The binder covers a surface of helices and loops on a bacterial DUF4242 domain-containing protein, where charged side chains lie beside leucines and prolines. All structures and outcomes here are computational predictions, untested by experiment.

Target: MQKYMVSHQLPSGLTREQICQVAEASQQGPEVLGYRSFINLSEGKAFCVLEADSREALAAWFDKLELPYDDIIPVEFEGERGVIEEVMALSTT

Starting antibody Fv: VH: QVQLVQSGAEVKKPGASVKVSCKASGYNFDFHGMHWVRQAPGQGLEWMGYINPKFGFIKYNEKFKGKATMTSDTSASTAYMELSSLRSDDTAVYYCARWLVDYYAFAYWGQGTTVTVSS VL: DIVMTQSPSTLSASVGDRVTITCKASQSVYDDLAWYQQKPGKAPKLLISDASTLQSGVPSRFSGSGSGTEFTLTISSLQPDDFATYFCQQNYLLPYTFGQGTKLEIK

Predicted complex (target, then binder):
Amino acid sequence: MQKYMVSHQLPSGLTREQICQVAEASQQGPEVLGYRSFINLSEGKAFCVLEADSREALAAWFDKLELPYDDIIPVEFEGERGVIEEVMALSTT
Amino acid sequence: QVQLVQSGAEVKKPGASVKVSCKASGYNFDFHGMHWVRQAPGQGLEWMGYINPKFGFIKYNEKFKGKATMTSDTSASTAYMELSSLRSDDTAVYYCARWLVDYYAFAYWGQGTTVTVSS
Amino acid sequence: DIVMTQSPSTLSASVGDRVTITCKASQSVYDDLAWYQQKPGKAPKLLISDASTLQSGVPSRFSGSGSGTEFTLTISSLQPDDFATYFCQQNYLLPYTFGQGTKLEIK
Repeated sequence: MQKYMVSHQLPSGLTREQICQVAEASQQGPEVLGYRSFINLSEGKAFCVLEADSREALAAWFDKLELPYDDIIPVEFEGERGVIEEVMALSTT
Repeated sequence: QVQLVQSGAEVKKPGASVKVSCKASGYNFDFHGMHWVRQAPGQGLEWMGYINPKFGFIKYNEKFKGKATMTSDTSASTAYMELSSLRSDDTAVYYCARWLVDYYAFAYWGQGTTVTVSS
Repeated sequence: DIVMTQSPSTLSASVGDRVTITCKASQSVYDDLAWYQQKPGKAPKLLISDASTLQSGVPSRFSGSGSGTEFTLTISSLQPDDFATYFCQQNYLLPYTFGQGTKLEIK
């Protein structure tokens, strides 16, 4: 699986419970695994990092949840506290 | 109780158009997509696409792009599908169906609308 | 598009029989498969989601199994109410696609 960053515009009226249901769903499937999310409900924006076999598989998973997305982009590098590291693809032997 | 009630049967001539309605009750229409599935006589089921009123977007099966137009009226809790430039092979039963994310499946279906295209 | 192929197309059986219907996908769909029952003149009814999860109100004689490319629907002891057409459906990739159906007839 590869790591992808995803941007969303969120509708008004979305609740914490609804986003928790999506987060729980991201931990259940073999086709998609949620890594990290950054969410602001009042401004209607979310940025998520998820692992999936392909961009198309991740898009299909969002379609199953009826959640639109703006961009799905593979992650090449990650930065944490000023340290940049190259992202390695997950091995699935 | 979730209920999907569709408009009645239609008989049309080739070249005409038809607009099928699906009135929803028993859930928040705005937050849930409405899907359309067709079944030609004696045939299997074909997914046509869906509309999500809250997110304001539509996904079509490429096979039906240009044939089908999906719209909604949230004040009436009703989804619509219009079929244009009808041909005899558009004769089918057209279902609306509600996708449930809890199951990733079509848990609720309308009763179907028969559209017959004959010269 | 992912092609779903059901077998058999028609199955004749008696009340009390154990019946099995097979659905094959043209590529892996993981566990993203549903089974529906349809009676003449009626809309499909959801029986099983996620390959094996039985829906509320569906009799326990129905069961689903499989993953990846091959799936089965089993009715352990056929009842008169079970004579219908059965469809599998993949929900892994758009466009969602259905099998051609299996008509279960009373013998």

H: and L: mark the binder's heavy and light chains, target residues have no prefix, and numbering is sequential along each chain. Initially, the heavy-chain loops surround E66, while both chains reach D63 and K64. The parent sequence is the best design so far.

## Mutant 1

Q: Is H:G33H/L:Y92E an improvement over the parent sequence?

A: No, predicted binding is on par. In CDR-H1, histidine keeps glycine's backbone hydrogen bond to E66 and adds packing, though H:H35 and H:Y50 lose contacts there. In CDR-L3, glutamate pairs with K64 but approaches acidic E31. Gains and losses may cancel.

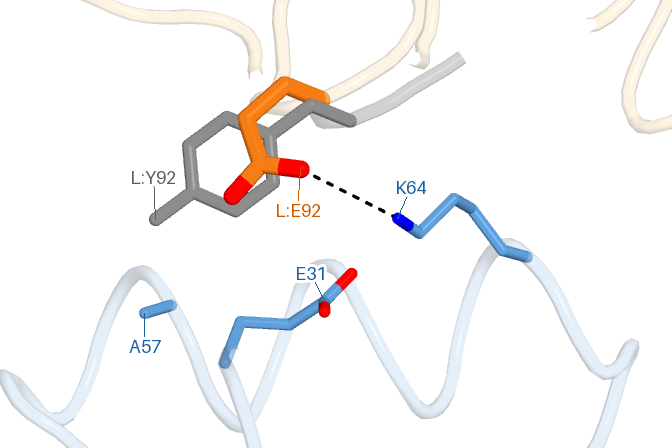
L:Y92E with E31, A57 and K64, showing the old side chain gray, the new orange and target residues blue. Dashes in these pictures mark polar contacts in a single prediction; the text goes by what most predictions agree on, which may be fewer bonds.

## Mutant 2

Q: Does L:Y92R compromise recognition of the target?

A: No, modelled recognition is unaffected. Tyrosine only grazes E31, A57 and A60, whereas arginine forms a salt bridge with E31, without evident benefit.

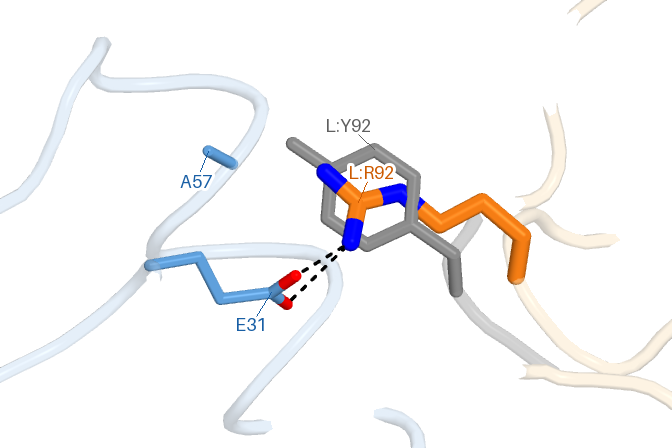
L:Y92R with target E31 and A57.

## Mutant 3

Q: Should I prioritize L:Y30N/L:Y92M when choosing binders to make?

A: No particular reason; predicted binding is unchanged. Asparagine in CDR-L1 gives up tyrosine's E31 packing and D53 hydrogen bond, suggesting these are dispensable. Methionine merely brushes A60 and K64.

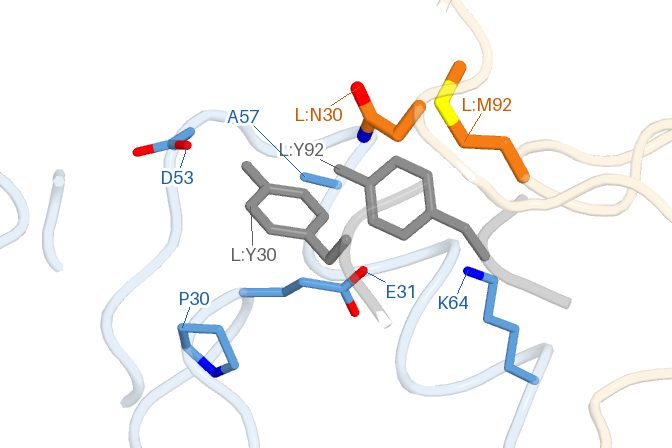
L:Y30N/L:Y92M with target P30, E31, D53, A57 and K64.

## Mutant 4

Q: Could L:Q55L/L:Y92W cost the binder some grip?

A: No, the computed grip stays as before. Neither residue at L:55, in CDR-L2, steadily touches the target. The broader tryptophan rests against A57 and A60, but packing on L65 and E31 disappears elsewhere.

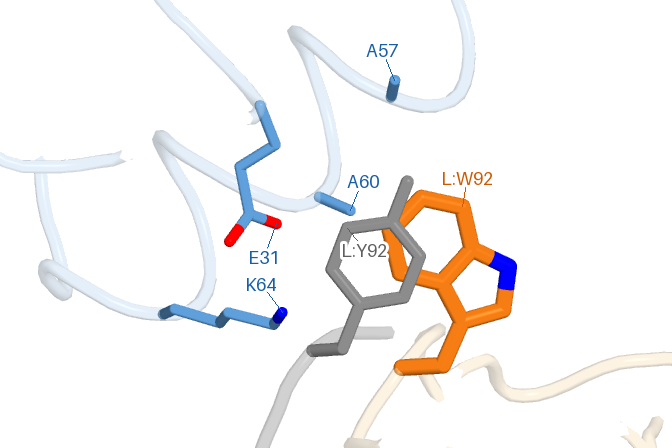
L:Y92W with target E31, A57, A60 and K64.

## Mutant 5

Q: Does L:Y30H/L:Y96I improve on the parent sequence?

A: No, it is a predicted step backward. L:Y30 contacts E31 and D53 in the parent sequence, and L:Y96, in CDR-L3, skims D63 and K64. The mutant cannot be placed reliably, so its contacts offer no explanation.

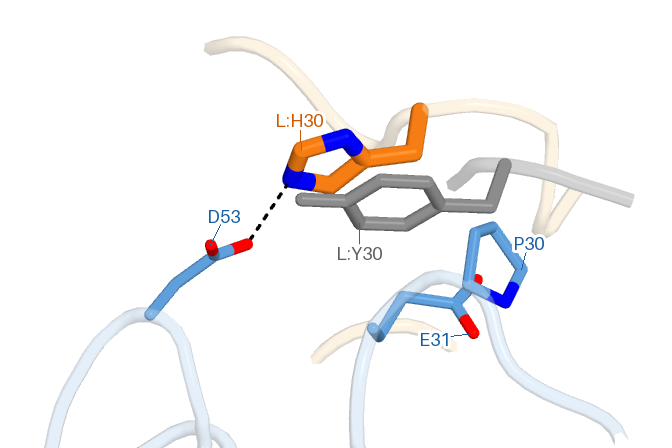
L:Y30H with target P30, E31 and D53.

## Mutant 6

Q: Does H:K54R/L:L94T compromise recognition?

A: No, predicted recognition improves greatly, and this becomes the parent sequence. In CDR-H2, lysine's contacts with P11 and S12 give way to arginine's hydrogen bonds with Q21 and, through its backbone, Q18. In CDR-L3, threonine keeps leucine's D63 packing and adds hydroxyl and backbone hydrogen bonds, which suit a carboxylate. The binder shifts, bringing H:F55 onto Q18 and V22. Neither swap can take sole credit.

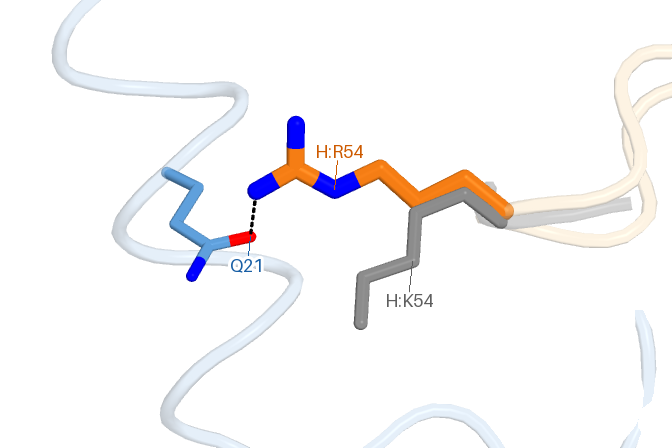
H:K54R with target Q21, the old binder overlaid on the new pose.

## Mutant 7

Q: Should I prioritize H:G33Y?

A: No particular reason; expected binding is unchanged. Tyrosine retains the backbone bond to E66 and adds packing, while a shift costs H:H35 and H:Y50 their E66 bonds. As with histidine, the backbone may matter more than the side chain.

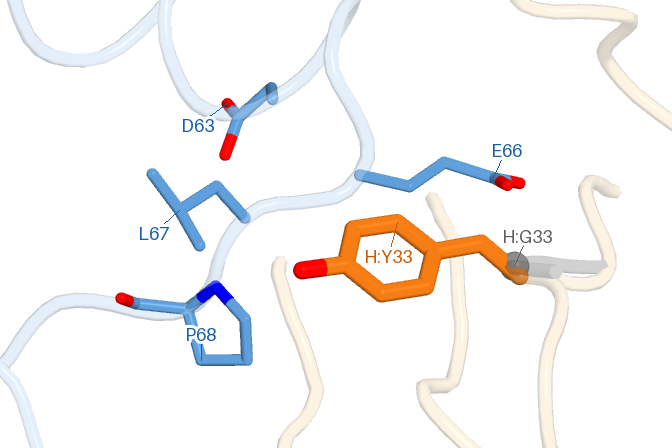
H:G33Y with target D63, E66, L67 and P68, the old binder overlaid on the new pose.

## Mutant 8

Q: Could H:Y50F/H:W99Y cost some grip?

A: Yes, the modelled grip loosens. Phenylalanine in CDR-H2 still lies against E66 but lacks the hydroxyl that bonds to its backbone. In CDR-H3, tyrosine meets K64 where tryptophan grazed E66. The binder also shifts, breaking H:R54's bonds to Q18 and Q21, so lost hydrogen bonding may be responsible.

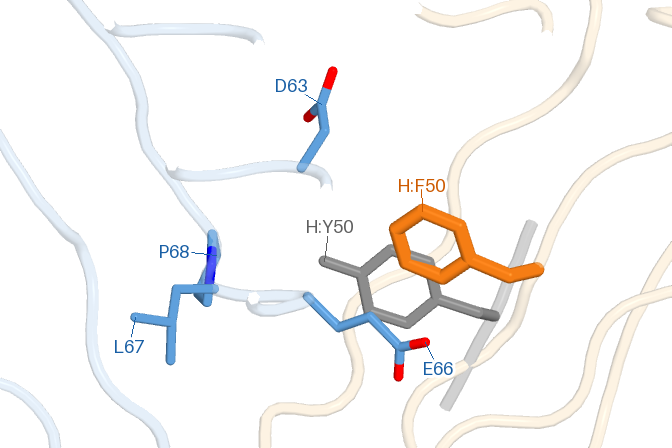
H:Y50F with target D63, E66, L67 and P68.

## Mutant 9

Q: Is H:Y104W/L:D32T an improvement?

A: No, it is a large predicted step backward, with no dependable pose. In the parent sequence, H:Y104 in CDR-H3 leans on K64 while L:D32 in CDR-L1 balances its charge. Enlarging the ring or removing the acid could upset that arrangement.

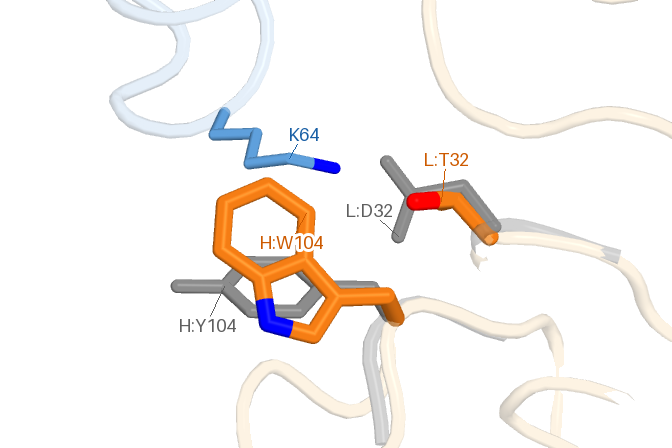
H:Y104W/L:D32T with target K64, overlaid on the parent sequence's pose.

## Mutant 10

Q: Does H:G33Y/H:Y50K compromise recognition?

A: Yes, predicted recognition suffers badly, and the binder's placement is uncertain. Both original residues hydrogen-bond to E66. Since H:G33Y alone is tolerated, suspicion falls on replacing the H:Y50 ring with flexible, charged lysine, or on the combination.

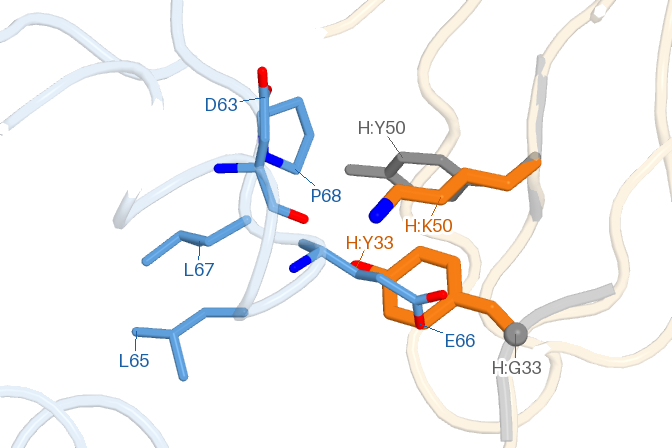
H:G33Y/H:Y50K with target D63 and L65 to P68, overlaid on the parent sequence's pose.

## Mutant 11

Q: Should I prioritize H:Y50V/H:N52R?

A: No, deprioritize it; computed binding falls sharply. Short valine hardly reaches E66, losing tyrosine's packing and hydrogen bond. Nearby in CDR-H2, arginine replaces asparagine's E66 bond with packing and bonds to the L65 and E66 backbone. These apparently cannot compensate, and H:R54 also loses Q18 and Q21.

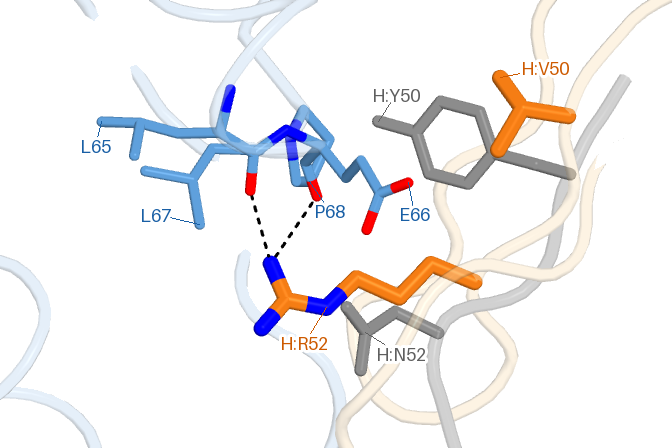
H:Y50V/H:N52R with target L65, E66, L67 and P68.

## Mutant 12

Q: Could H:R54S/L:T94K cost some grip?

A: Yes, the predicted grip loosens greatly. Small serine abandons Q18 and Q21 and only brushes P11. Lysine trades threonine's hydrogen bonds for a salt bridge with D63 and a bond to its backbone. The binder shifts and H:F55 leaves Q18 and V22, losses that the charge pairing seemingly cannot offset.

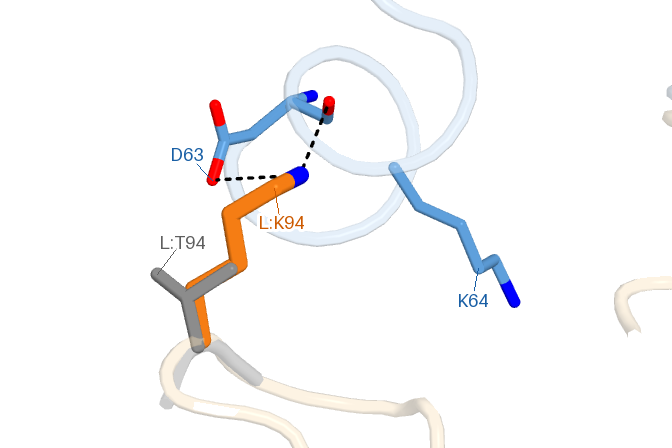
L:T94K with target D63 and K64, the old binder overlaid on the new pose.

## Mutant 13

Q: Is H:F31L/H:N52Y an improvement?

A: Yes, predicted binding improves, and both swaps enter the parent sequence. Neither residue at H:31, in CDR-H1, makes lasting target contact. Tyrosine exchanges asparagine's E66 hydrogen bond for packing. Its ring may cover that glutamate better, although the swaps are not tested separately.

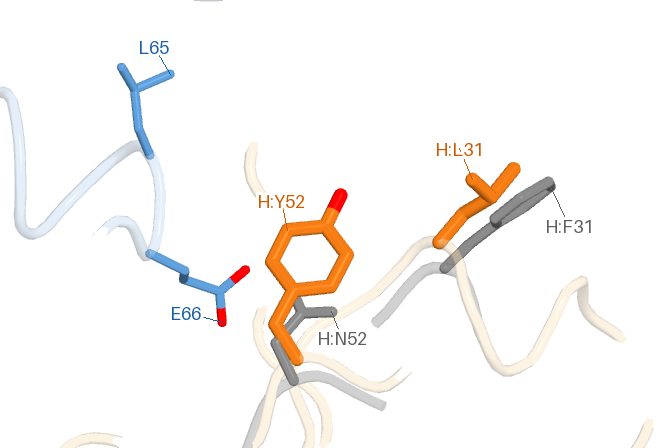
H:F31L/H:N52Y with target L65 and E66.

## Mutant 14

Q: Does H:Y50L/L:Y96L compromise recognition?

A: Yes, modelled recognition is severely compromised. Leucine at H:50 cannot make tyrosine's bonds to the E66 and L67 backbone and settles against D63. L:96 loses its faint touch on D63 and K64. The binder shifts, and hydrogen bonds from H:H35 and H:R54 go too, probably adding to the cost.

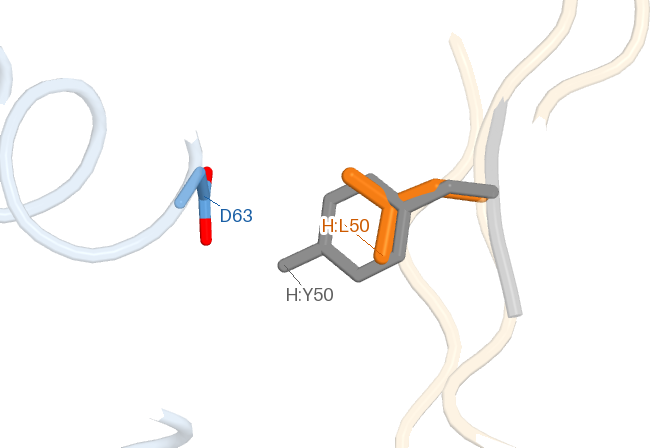
H:Y50L with target D63, the old binder overlaid on the new pose.

## Mutant 15

Q: Should I prioritize H:K59I/H:Y104D?

A: No, deprioritize it; predicted binding falls steeply. Isoleucine in CDR-H2 forfeits lysine's D63 salt bridge and touches P68 instead. Aspartate keeps contact with K64 and adds a salt bridge. Losing the D63 pairing, the aromatic ring or both apparently outweighs that gain.

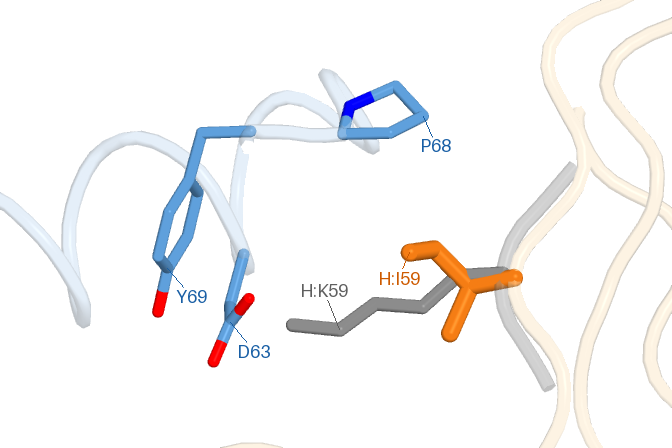
H:K59I with target D63, P68 and Y69.

## Mutant 16

Q: Could H:L100G cost some grip?

A: No, the computed grip tightens, and the swap is kept. Neither residue at this CDR-H3 position steadily contacts the target, but neighboring H:W99 gains packing against K64. Glycine's flexibility may help the loop settle.

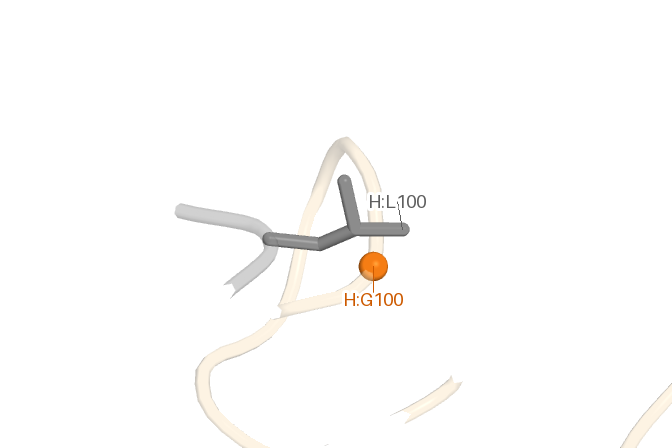
H:L100G, with no target residue close enough to draw.

## What the target wants

The best design carries H:F31L/H:N52Y/H:K54R/H:L100G/L:L94T and is predicted to bind far better than the start.

Final sequence: VH: QVQLVQSGAEVKKPGASVKVSCKASGYNFDLHGMHWVRQAPGQGLEWMGYIYPRFGFIKYNEKFKGKATMTSDTSASTAYMELSSLRSDDTAVYYCARWGVDYYAFAYWGQGTTVTVSS VL: DIVMTQSPSTLSASVGDRVTITCKASQSVYDDLAWYQQKPGKAPKLLISDASTLQSGVPSRFSGSGSGTEFTLTISSLQPDDFATYFCQQNYLTPYTFGQGTKLEIK

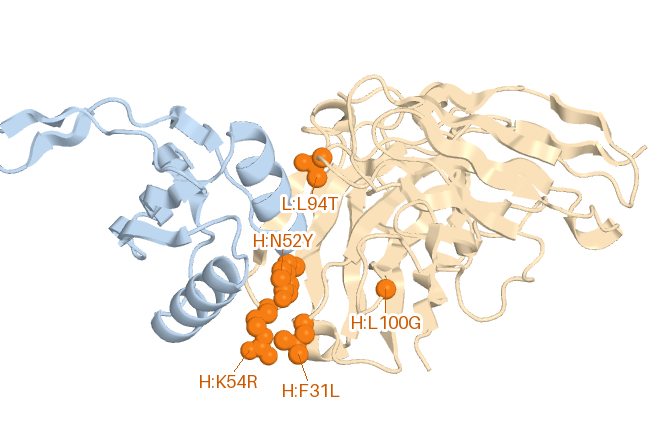
The final complex, with the target pale blue, the binder pale orange and changed side chains as orange spheres.

The predictions favor surrounding E66 with aromatic rings at H:50, H:52 and H:99, plus hydrogen bonds from H:H35 and the H:33 backbone. Tyrosine appears especially suited to H:50, offering both ring and hydroxyl. Every mutant replacing it fares worse, though each carries another swap.

They also favor small, polar L:T94 and positive H:K59 beside D63, aromatic H:Y104 against K64, and flexible glycine at H:100. H:R54 holds Q18 through its backbone, while hydrophobic H:F55 and H:F57 cover the patch around L14, V22, L67 and P68.

Swaps tried at L:92 and H:33 bring no predicted gain. The predictions argue against the paired swaps that disturb H:Y50, H:R54 and L:T94, or H:Y104 with either L:D32 or H:K59, even when a new salt bridge comes in return.